How does a nanobody grip a patch made largely of loops, where acidic and basic side chains sit among prolines, alanines and polar backbone groups? That is the problem posed by this site on a nitrogen fixation protein from Pseudomonadota.

Target sequence: MKIGVSSQNFRTITGHAGKARRFFVYAVEGDNNFAEIDRIDLPKTESMHEANPYAPHPLDALDVLITGGCGDGFVGKMARRGVQVVRTGMTDPLEAVAYFVRGEALPPPGAEADDHDHDHHHDEGGCGCSHRA

Starting nanobody: QVQLVESGGGLVQAGGSLRLSCAASGITLGIKKMGWYRQAPGKERELVAGISIFLGRTYYADSVKGRFTISRDNAKNTVYLQMNSLKPEDTAVYYCAALDETSLYEWYWGQGTQVTVSS

In silico complex, binder last:
Amino acid sequence: MKIGVSSQNFRTITGHAGKARRFFVYAVEGDNNFAEIDRIDLPKTESMHEANPYAPHPLDALDVLITGGCGDGFVGKMARRGVQVVRTGMTDPLEAVAYFVRGEALPPPGAEADDHDHDHHHDEGGCGCSHRA
Amino acid sequence: QVQLVESGGGLVQAGGSLRLSCAASGITLGIKKMGWYRQAPGKERELVAGISIFLGRTYYADSVKGRFTISRDNAKNTVYLQMNSLKPEDTAVYYCAALDETSLYEWYWGQGTQVTVSS
């Protein structure tokens, strides 16, 4: 089983999974054991937002993608590619993967901090929305 | 190395059914996903259906959901695509595809089998 974690800084879990280009890749080795085996660093034109939504994609190698945020449209897109998306408020990639491997529920993104529970919330259900500055 | 051989394509009337088969041979131990893509003339190759070998999960393009069923014979490294309620829009070359566990970017492809749906 391969678990990806969106991480634009290669340090913390980040959101905006549809526009994200950088991902940690972990392999589950048995029981609660896992290891980082690769990193994905996509060209700008190859994020899931930019790429052909029906063509083969490097993220297809994942079974699970953990992210700080994305929209329901992205979740559906990845499900149609055989990738389960998990949204979390956790910031430590290793901790999040450990929770998932143990079958523990990952803390969801912070409700008060839906980064953009902006004035358009009922009109915007997607990830990647920015808050007012 | 993985080799993929498709079979079961042909000509069928709208509303009819076909069953495609794809047998994987060679070094198949590392295959993690298998599935079907299709390409109509003048269009890009598009995902139709697939199966995640490790999770046993199936997935489908919206255009075929409810009409097509993918299944796998675990003992044979063979996947099947049962295509029901076929429409002229399903006319394409259908390609078997496999993703190796060791590769993030490289798909193995079959030669393709023609499916033609006449009205």

All structures and binding outcomes here are computed predictions, not measurements. Numbering runs sequentially along each chain rather than by an antibody scheme. Each round mutates the parent sequence, the best binder so far.

## Round 1

Problem: The mutations are K to S at position 33 and L to E at position 104. In the binder, CDR1's K33 hydrogen-bonds to the backbone of target D60, L62, R81 and G82, while CDR3's L104 rests against target D38 and A61. Does the variant gain or lose affinity?

Solution: It loses predicted affinity, and no reliable binding pose emerges. Serine is probably too short to bridge those backbone groups, and glutamate may repel target D38.

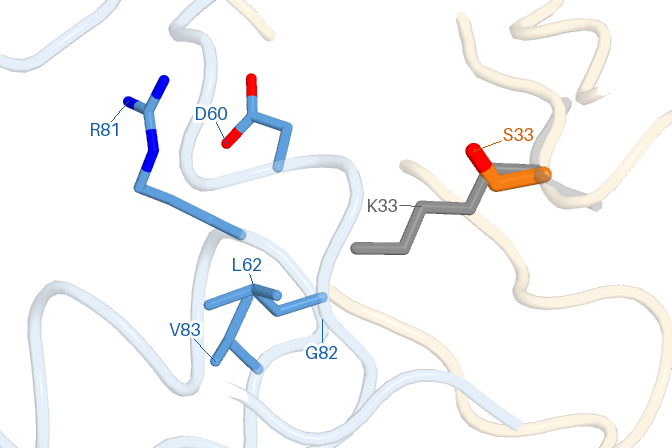
K to S at position 33, overlaid on the parent's pose, with the old side chain gray, the new one orange, and target D60, L62, R81 and G82 blue. Only one of the repeated predictions is pictured each time, with dashes for its possible hydrogen bonds; only those that persist from model to model count as bonds in the text.

## Round 2

Problem: Take K to V at position 33, L to R at 55, R to G at 57 and Y to H at 105. Binder K33 bonds to the target backbone, L55 contacts target D63, R57 grazes that neighbourhood, and Y105 meets target P58. Does the variant bind more tightly than the parent sequence?

Solution: No, it is predicted to bind less tightly. Its placement is uncertain, but valine's inability to replace lysine's hydrogen bonds is one plausible cause.

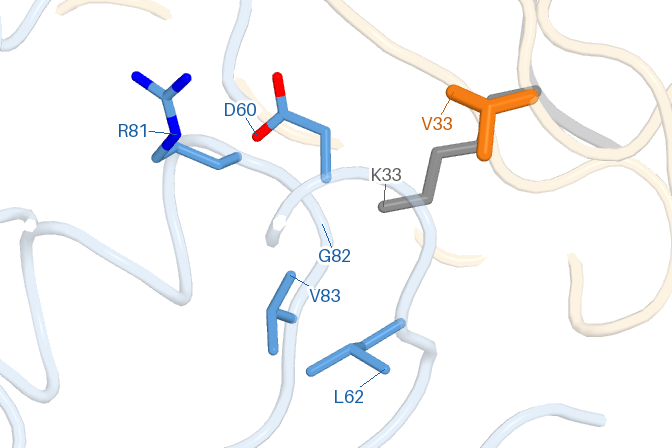
K to V at position 33, overlaid on the parent's pose near target D60, L62, R81 and G82.

## Round 3

Problem: S to R at position 52, in CDR2, replaces a hydrogen-bond partner of target D63. L to E at 104 replaces a contact with target D38 and A61. Would this variant be preferred?

Solution: No, the parent sequence is predicted to bind better. No dependable pose results; arginine may crowd the site, or glutamate may suit its acidic neighbour poorly.

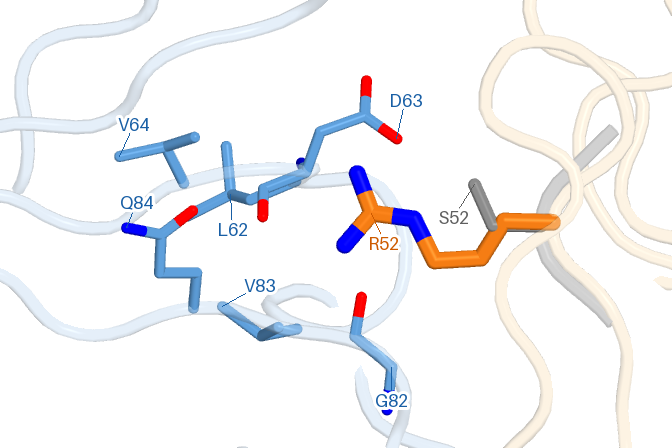
S to R at position 52, overlaid on the parent's pose near target D63, G82 and Q84.

## Round 4

Problem: Consider K to R at position 32 and T to S at 102. Binder K32 bonds to the backbone of target A61 and forms a salt bridge with target D63; T102 brushes target K2. Classify binding as increased, decreased or unchanged.

Solution: Greatly increased, by prediction, and both mutations are kept. R32 retains both interactions and lies against target K2 despite their like charges. Binder E101 gains a salt bridge to that lysine, and L104 reaches target V25 and I37. Arginine's broad, flat tip may help organize this patch.

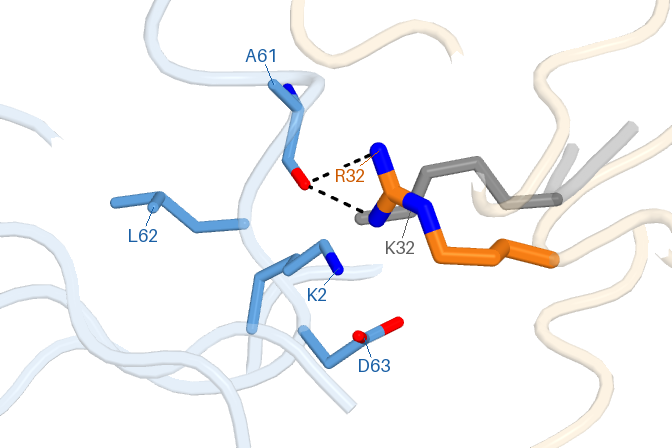
K to R at position 32, with target K2, A61 and D63.

## Round 5

Problem: Suppose we introduce L to A at position 55, Y to F at 59, L to E at 99 and Y to V at 105. Binder L55 only skims the target, Y59 lies on target R80 through G82, and L99 touches target A61. Binder Y105 hydrogen-bonds to target D38 and contacts target I40, P58 and A61. Should we expect improvement?

Solution: No, expect a steep decline. The variant cannot be placed reliably. Losing Y105's ring and hydroxyl, or adding an acid near the target's aspartates, could be responsible.

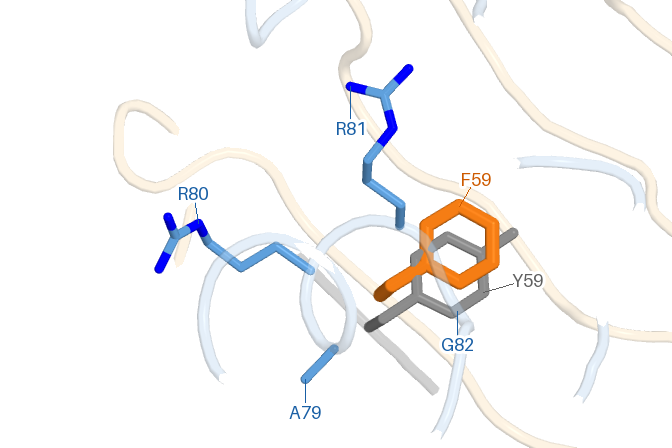
Y to F at position 59, with target R80, R81 and G82.

## Round 6

Problem: Binder S52 now only brushes target D63 and G82. Does S to K at position 52 help or hurt?

Solution: It hurts predicted binding badly. K52 bonds to the backbone of both residues, but binder K33 loses its bonds to target R81 and G82, and binder F54 leaves target M1. The two lysines probably compete for one stretch of backbone.

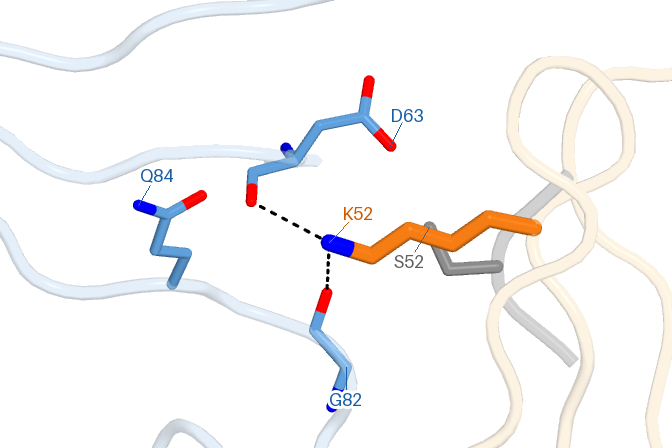
S to K at position 52, with target D63, G82 and Q84.

## Round 7

Problem: K to L at position 33 replaces the lysine bonded to the target backbone, and Y to W at 59 enlarges the ring against target R80 through G82. Is affinity gained or lost?

Solution: Much predicted affinity is lost, with no trustworthy pose. Leucine's side chain cannot donate hydrogen bonds, a likely cause, although tryptophan's bulk may contribute.

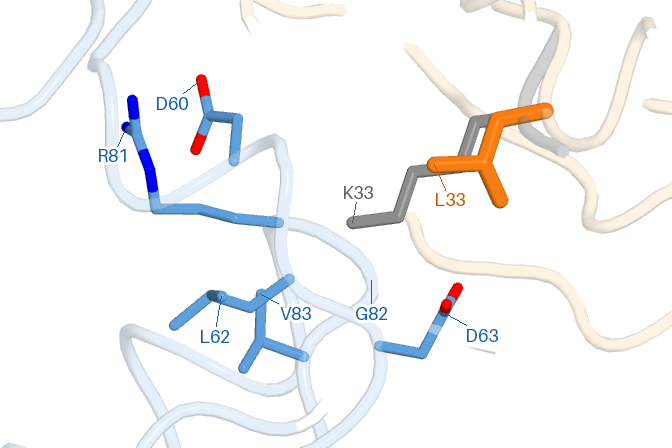
K to L at position 33, overlaid on the parent's pose near target D60, L62, R81 and G82.

## Round 8

Problem: Binder F54 leans on target M1. With F to V at position 54, does the variant bind more tightly?

Solution: Yes, it is predicted to, and valine is carried forward. V54 touches both M1 and D63 of the target, although binder K33 loses its bond to target R81. A compact, branched side chain seems to fit better than a ring.

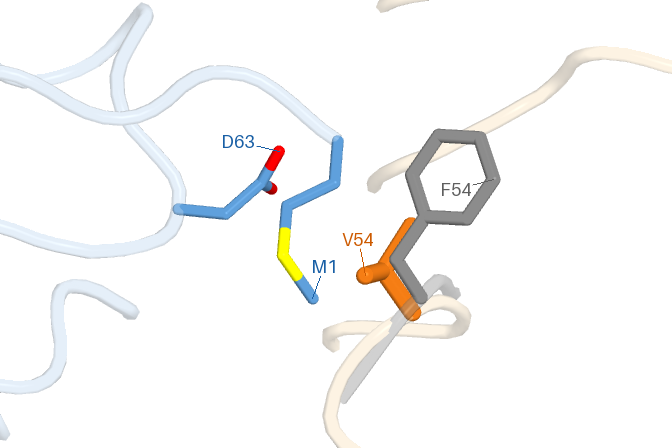
F to V at position 54, with target M1 and D63.

## Round 9

Problem: The mutations are K to Y at position 33, V to A at 54 and W to K at 107. Binder K33 bonds to the backbone of target D60, L62 and G82, V54 contacts target M1 and D63, and W107 rests on target D60. Would this variant be preferred?

Solution: No, the parent sequence is predicted to bind far better. The pose is unresolved, but tyrosine may not fit lysine's niche, and the other mutations may sacrifice packing.

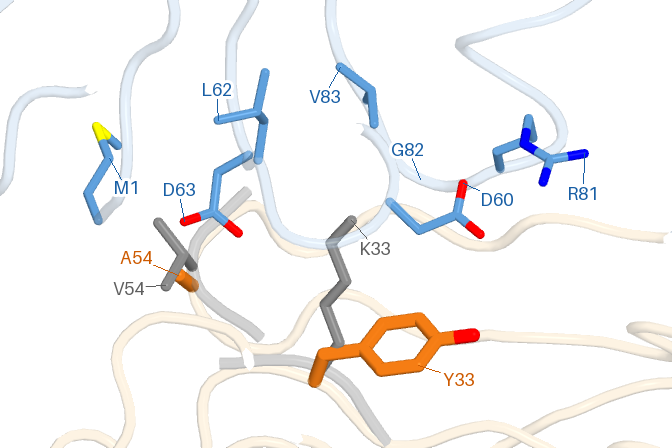
K to Y at position 33 and V to A at 54, overlaid on the parent's pose near target M1, D60, D63 and G82.

## Round 10

Problem: Take L to S at position 29, G to S at 30, S to N at 52 and R to K at 57. Binder L29 and G30 make no lasting contact, S52 grazes target D63, and R57 grazes target Q84. Is binding increased, decreased or unchanged?

Solution: Predicted binding is increased, and all four mutations are kept. Binder N52 hydrogen-bonds to target D63 and the backbone of target G82, while binder L55, Y105 and W109 gain packing. The bridging amide is a plausible contributor, though it is not tested alone.

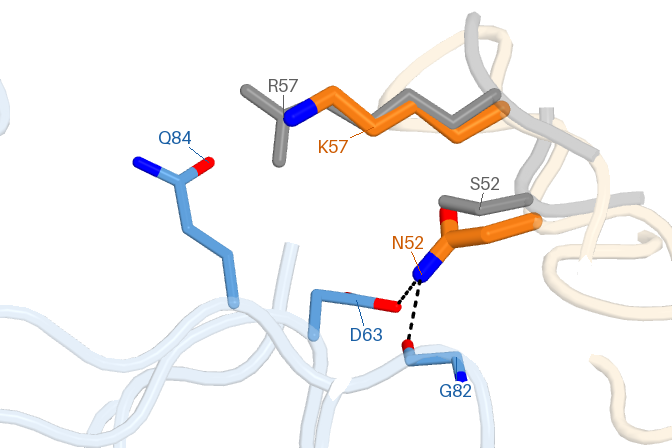
S to N at position 52 and R to K at 57, with target D63, G82 and Q84.

## Round 11

Problem: Suppose we introduce R to K at position 32, K to R at 57, S to G at 103 and E to K at 106. Binder R32 engages target K2, A61 and D63, K57 skims target Q84, and the others lack stable contacts. Should the binder improve?

Solution: No, expect a large decline. K32 merely brushes target M1, binder E101 loses its salt bridge, and Y105 releases target D38. This supports, without proving, an organizing role for R32.

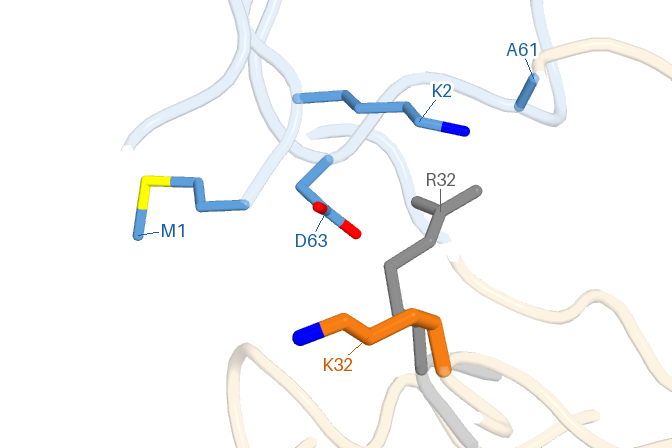
R to K at position 32, with target M1, K2, A61 and D63.

## Round 12

Problem: Consider N to K at position 52, V to R at 54 and K to R at 57. Binder N52 bridges target D63 and G82, V54 contacts target M1 and D63, and K57 grazes target Q84. Do these mutations help or hurt?

Solution: They hurt predicted binding greatly. K52 bonds to the backbone of target D63 and G82, but neither new arginine holds a contact, and binder L55 leaves target D63. As in round 6, lysine seems unsuitable at 52 despite its hydrogen bonds; lost packing may add to the cost.

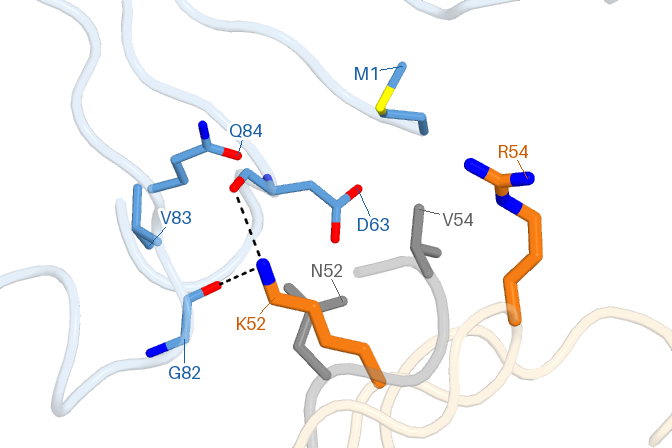
N to K at position 52 and V to R at 54, with target M1, D63 and G82.

## Round 13

Problem: D to L at position 100, S to N at 103 and E to K at 106 alter CDR3 residues with no persistent target contact. Does the variant gain or lose affinity?

Solution: It gains predicted affinity and becomes the parent sequence. The new residues also lack steady contacts, so direct interactions do not explain the result. Elsewhere, binder K33 regains target R81 and W107 hydrogen-bonds to target D60, perhaps reflecting altered loop shape or charge.

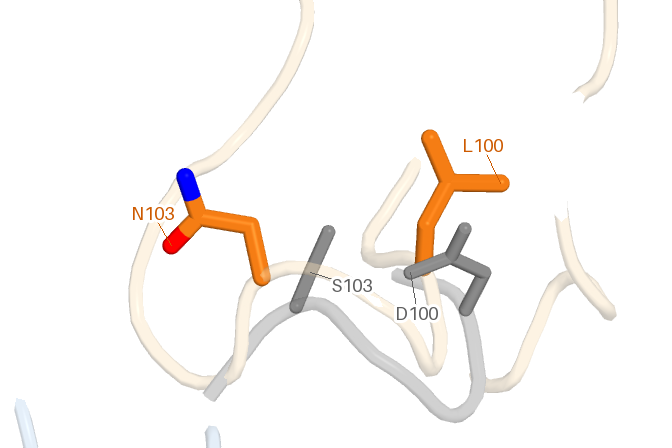
D to L at position 100 and S to N at 103, with no target residue near enough to draw.

## Round 14

Problem: Take T to I at position 28, R to I at 32, N to S at 52 and V to G at 54. Binder T28 has no regular partner, R32 engages target K2, A61 and D63, N52 bridges target D63 and G82, and V54 contacts target M1 and D63. Is binding tighter?

Solution: No, modelled binding is much weaker. I32 only brushes target A61, S52 keeps just the bond to target D63, and G54 loses contact. Stripping partners from that aspartate probably explains much of the loss.

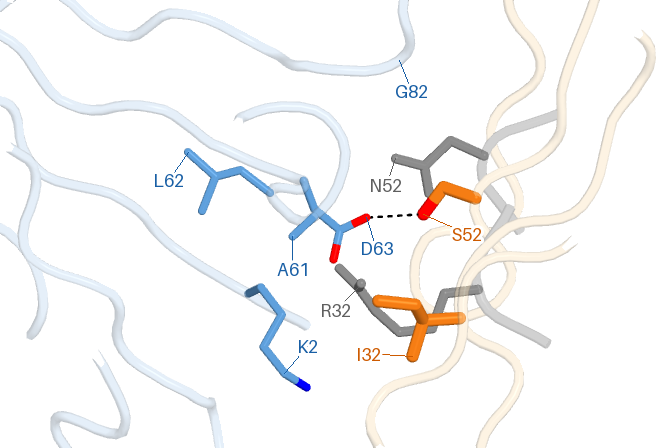
R to I at position 32 and N to S at 52, with target K2, A61, D63 and G82.

## Round 15

Problem: The mutations are R to V at position 32, L to K at 99, E to Q at 101 and L to K at 104. Binder R32 and E101 form salt bridges with target D63 and K2, respectively. Binder L99 skims target D60 and A61, and L104 lies against target K2 and A61. Would this variant be preferred?

Solution: No, computed binding strongly favors the parent sequence. V32 disengages, K99 meets target A61, Q101 bonds through its backbone to target K2, and K104 touches target D38. These contacts apparently cannot replace two salt bridges.

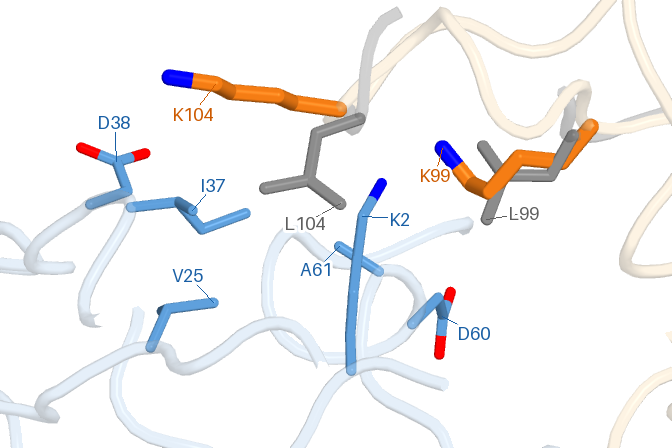
L to K at positions 99 and 104, with target K2, D38, D60 and A61.

## Round 16

Problem: Consider K to F at position 33, K to D at 57 and Y to N at 59. Binder K33 bonds to the target backbone, K57 grazes target Q84, and Y59 covers target R80 through G82. Classify the effect on binding.

Solution: Sharply decreased, by prediction, with no credible pose. Removing both the lysine's charged tip and the tyrosine's ring probably loosens the hold around target G82.

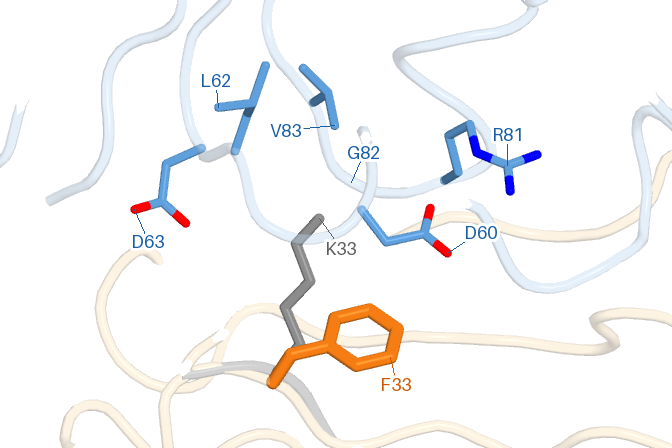
K to F at position 33, overlaid on the parent's pose near target D60, L62, R81 and G82.

## What the predictions favor

The best design comes from round 13 and is predicted to bind far better than the start, with a confidently modelled interface.

Final sequence: QVQLVESGGGLVQAGGSLRLSCAASGITSSIRKMGWYRQAPGKERELVAGINIVLGKTYYADSVKGRFTISRDNAKNTVYLQMNSLKPEDTAVYYCAALLESNLYKWYWGQGTQVTVSS

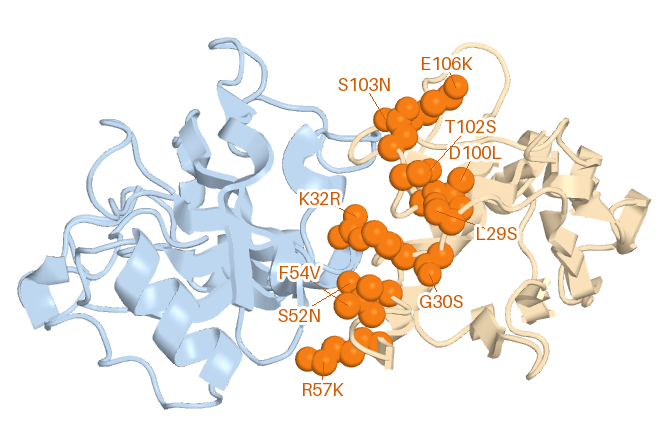
The final complex, with the target pale blue, the binder pale orange, and side chains that differ from the start as orange spheres.

The predictions favor lysine at binder position 33, where it can donate hydrogen bonds to the backbone of target D60, L62, R81 and G82. Every variant replacing it fares worse, though each carries other mutations too. Around target D63, they favor arginine at binder position 32, a small neutral hydrogen-bonding residue such as asparagine at 52, and compact, nonpolar valine at 54.

In CDR3, the favored design pairs E101 with target K2, sets L104 against target K2 and A61, and uses Y105 and W107 both to pack on and to hydrogen-bond with target D38 and D60, respectively. Binder Y59 covers target R80 through G82. The framework contributes too, with Y37 and W109 against target P56 and D62 paired with target R80.

The predictions argue against lysine or arginine at binder position 52 and, less cleanly, against charged residues at 99 or 104 and nonpolar ones at 32. A new hydrogen bond is not expected to pay if it displaces the backbone contacts of binder K33.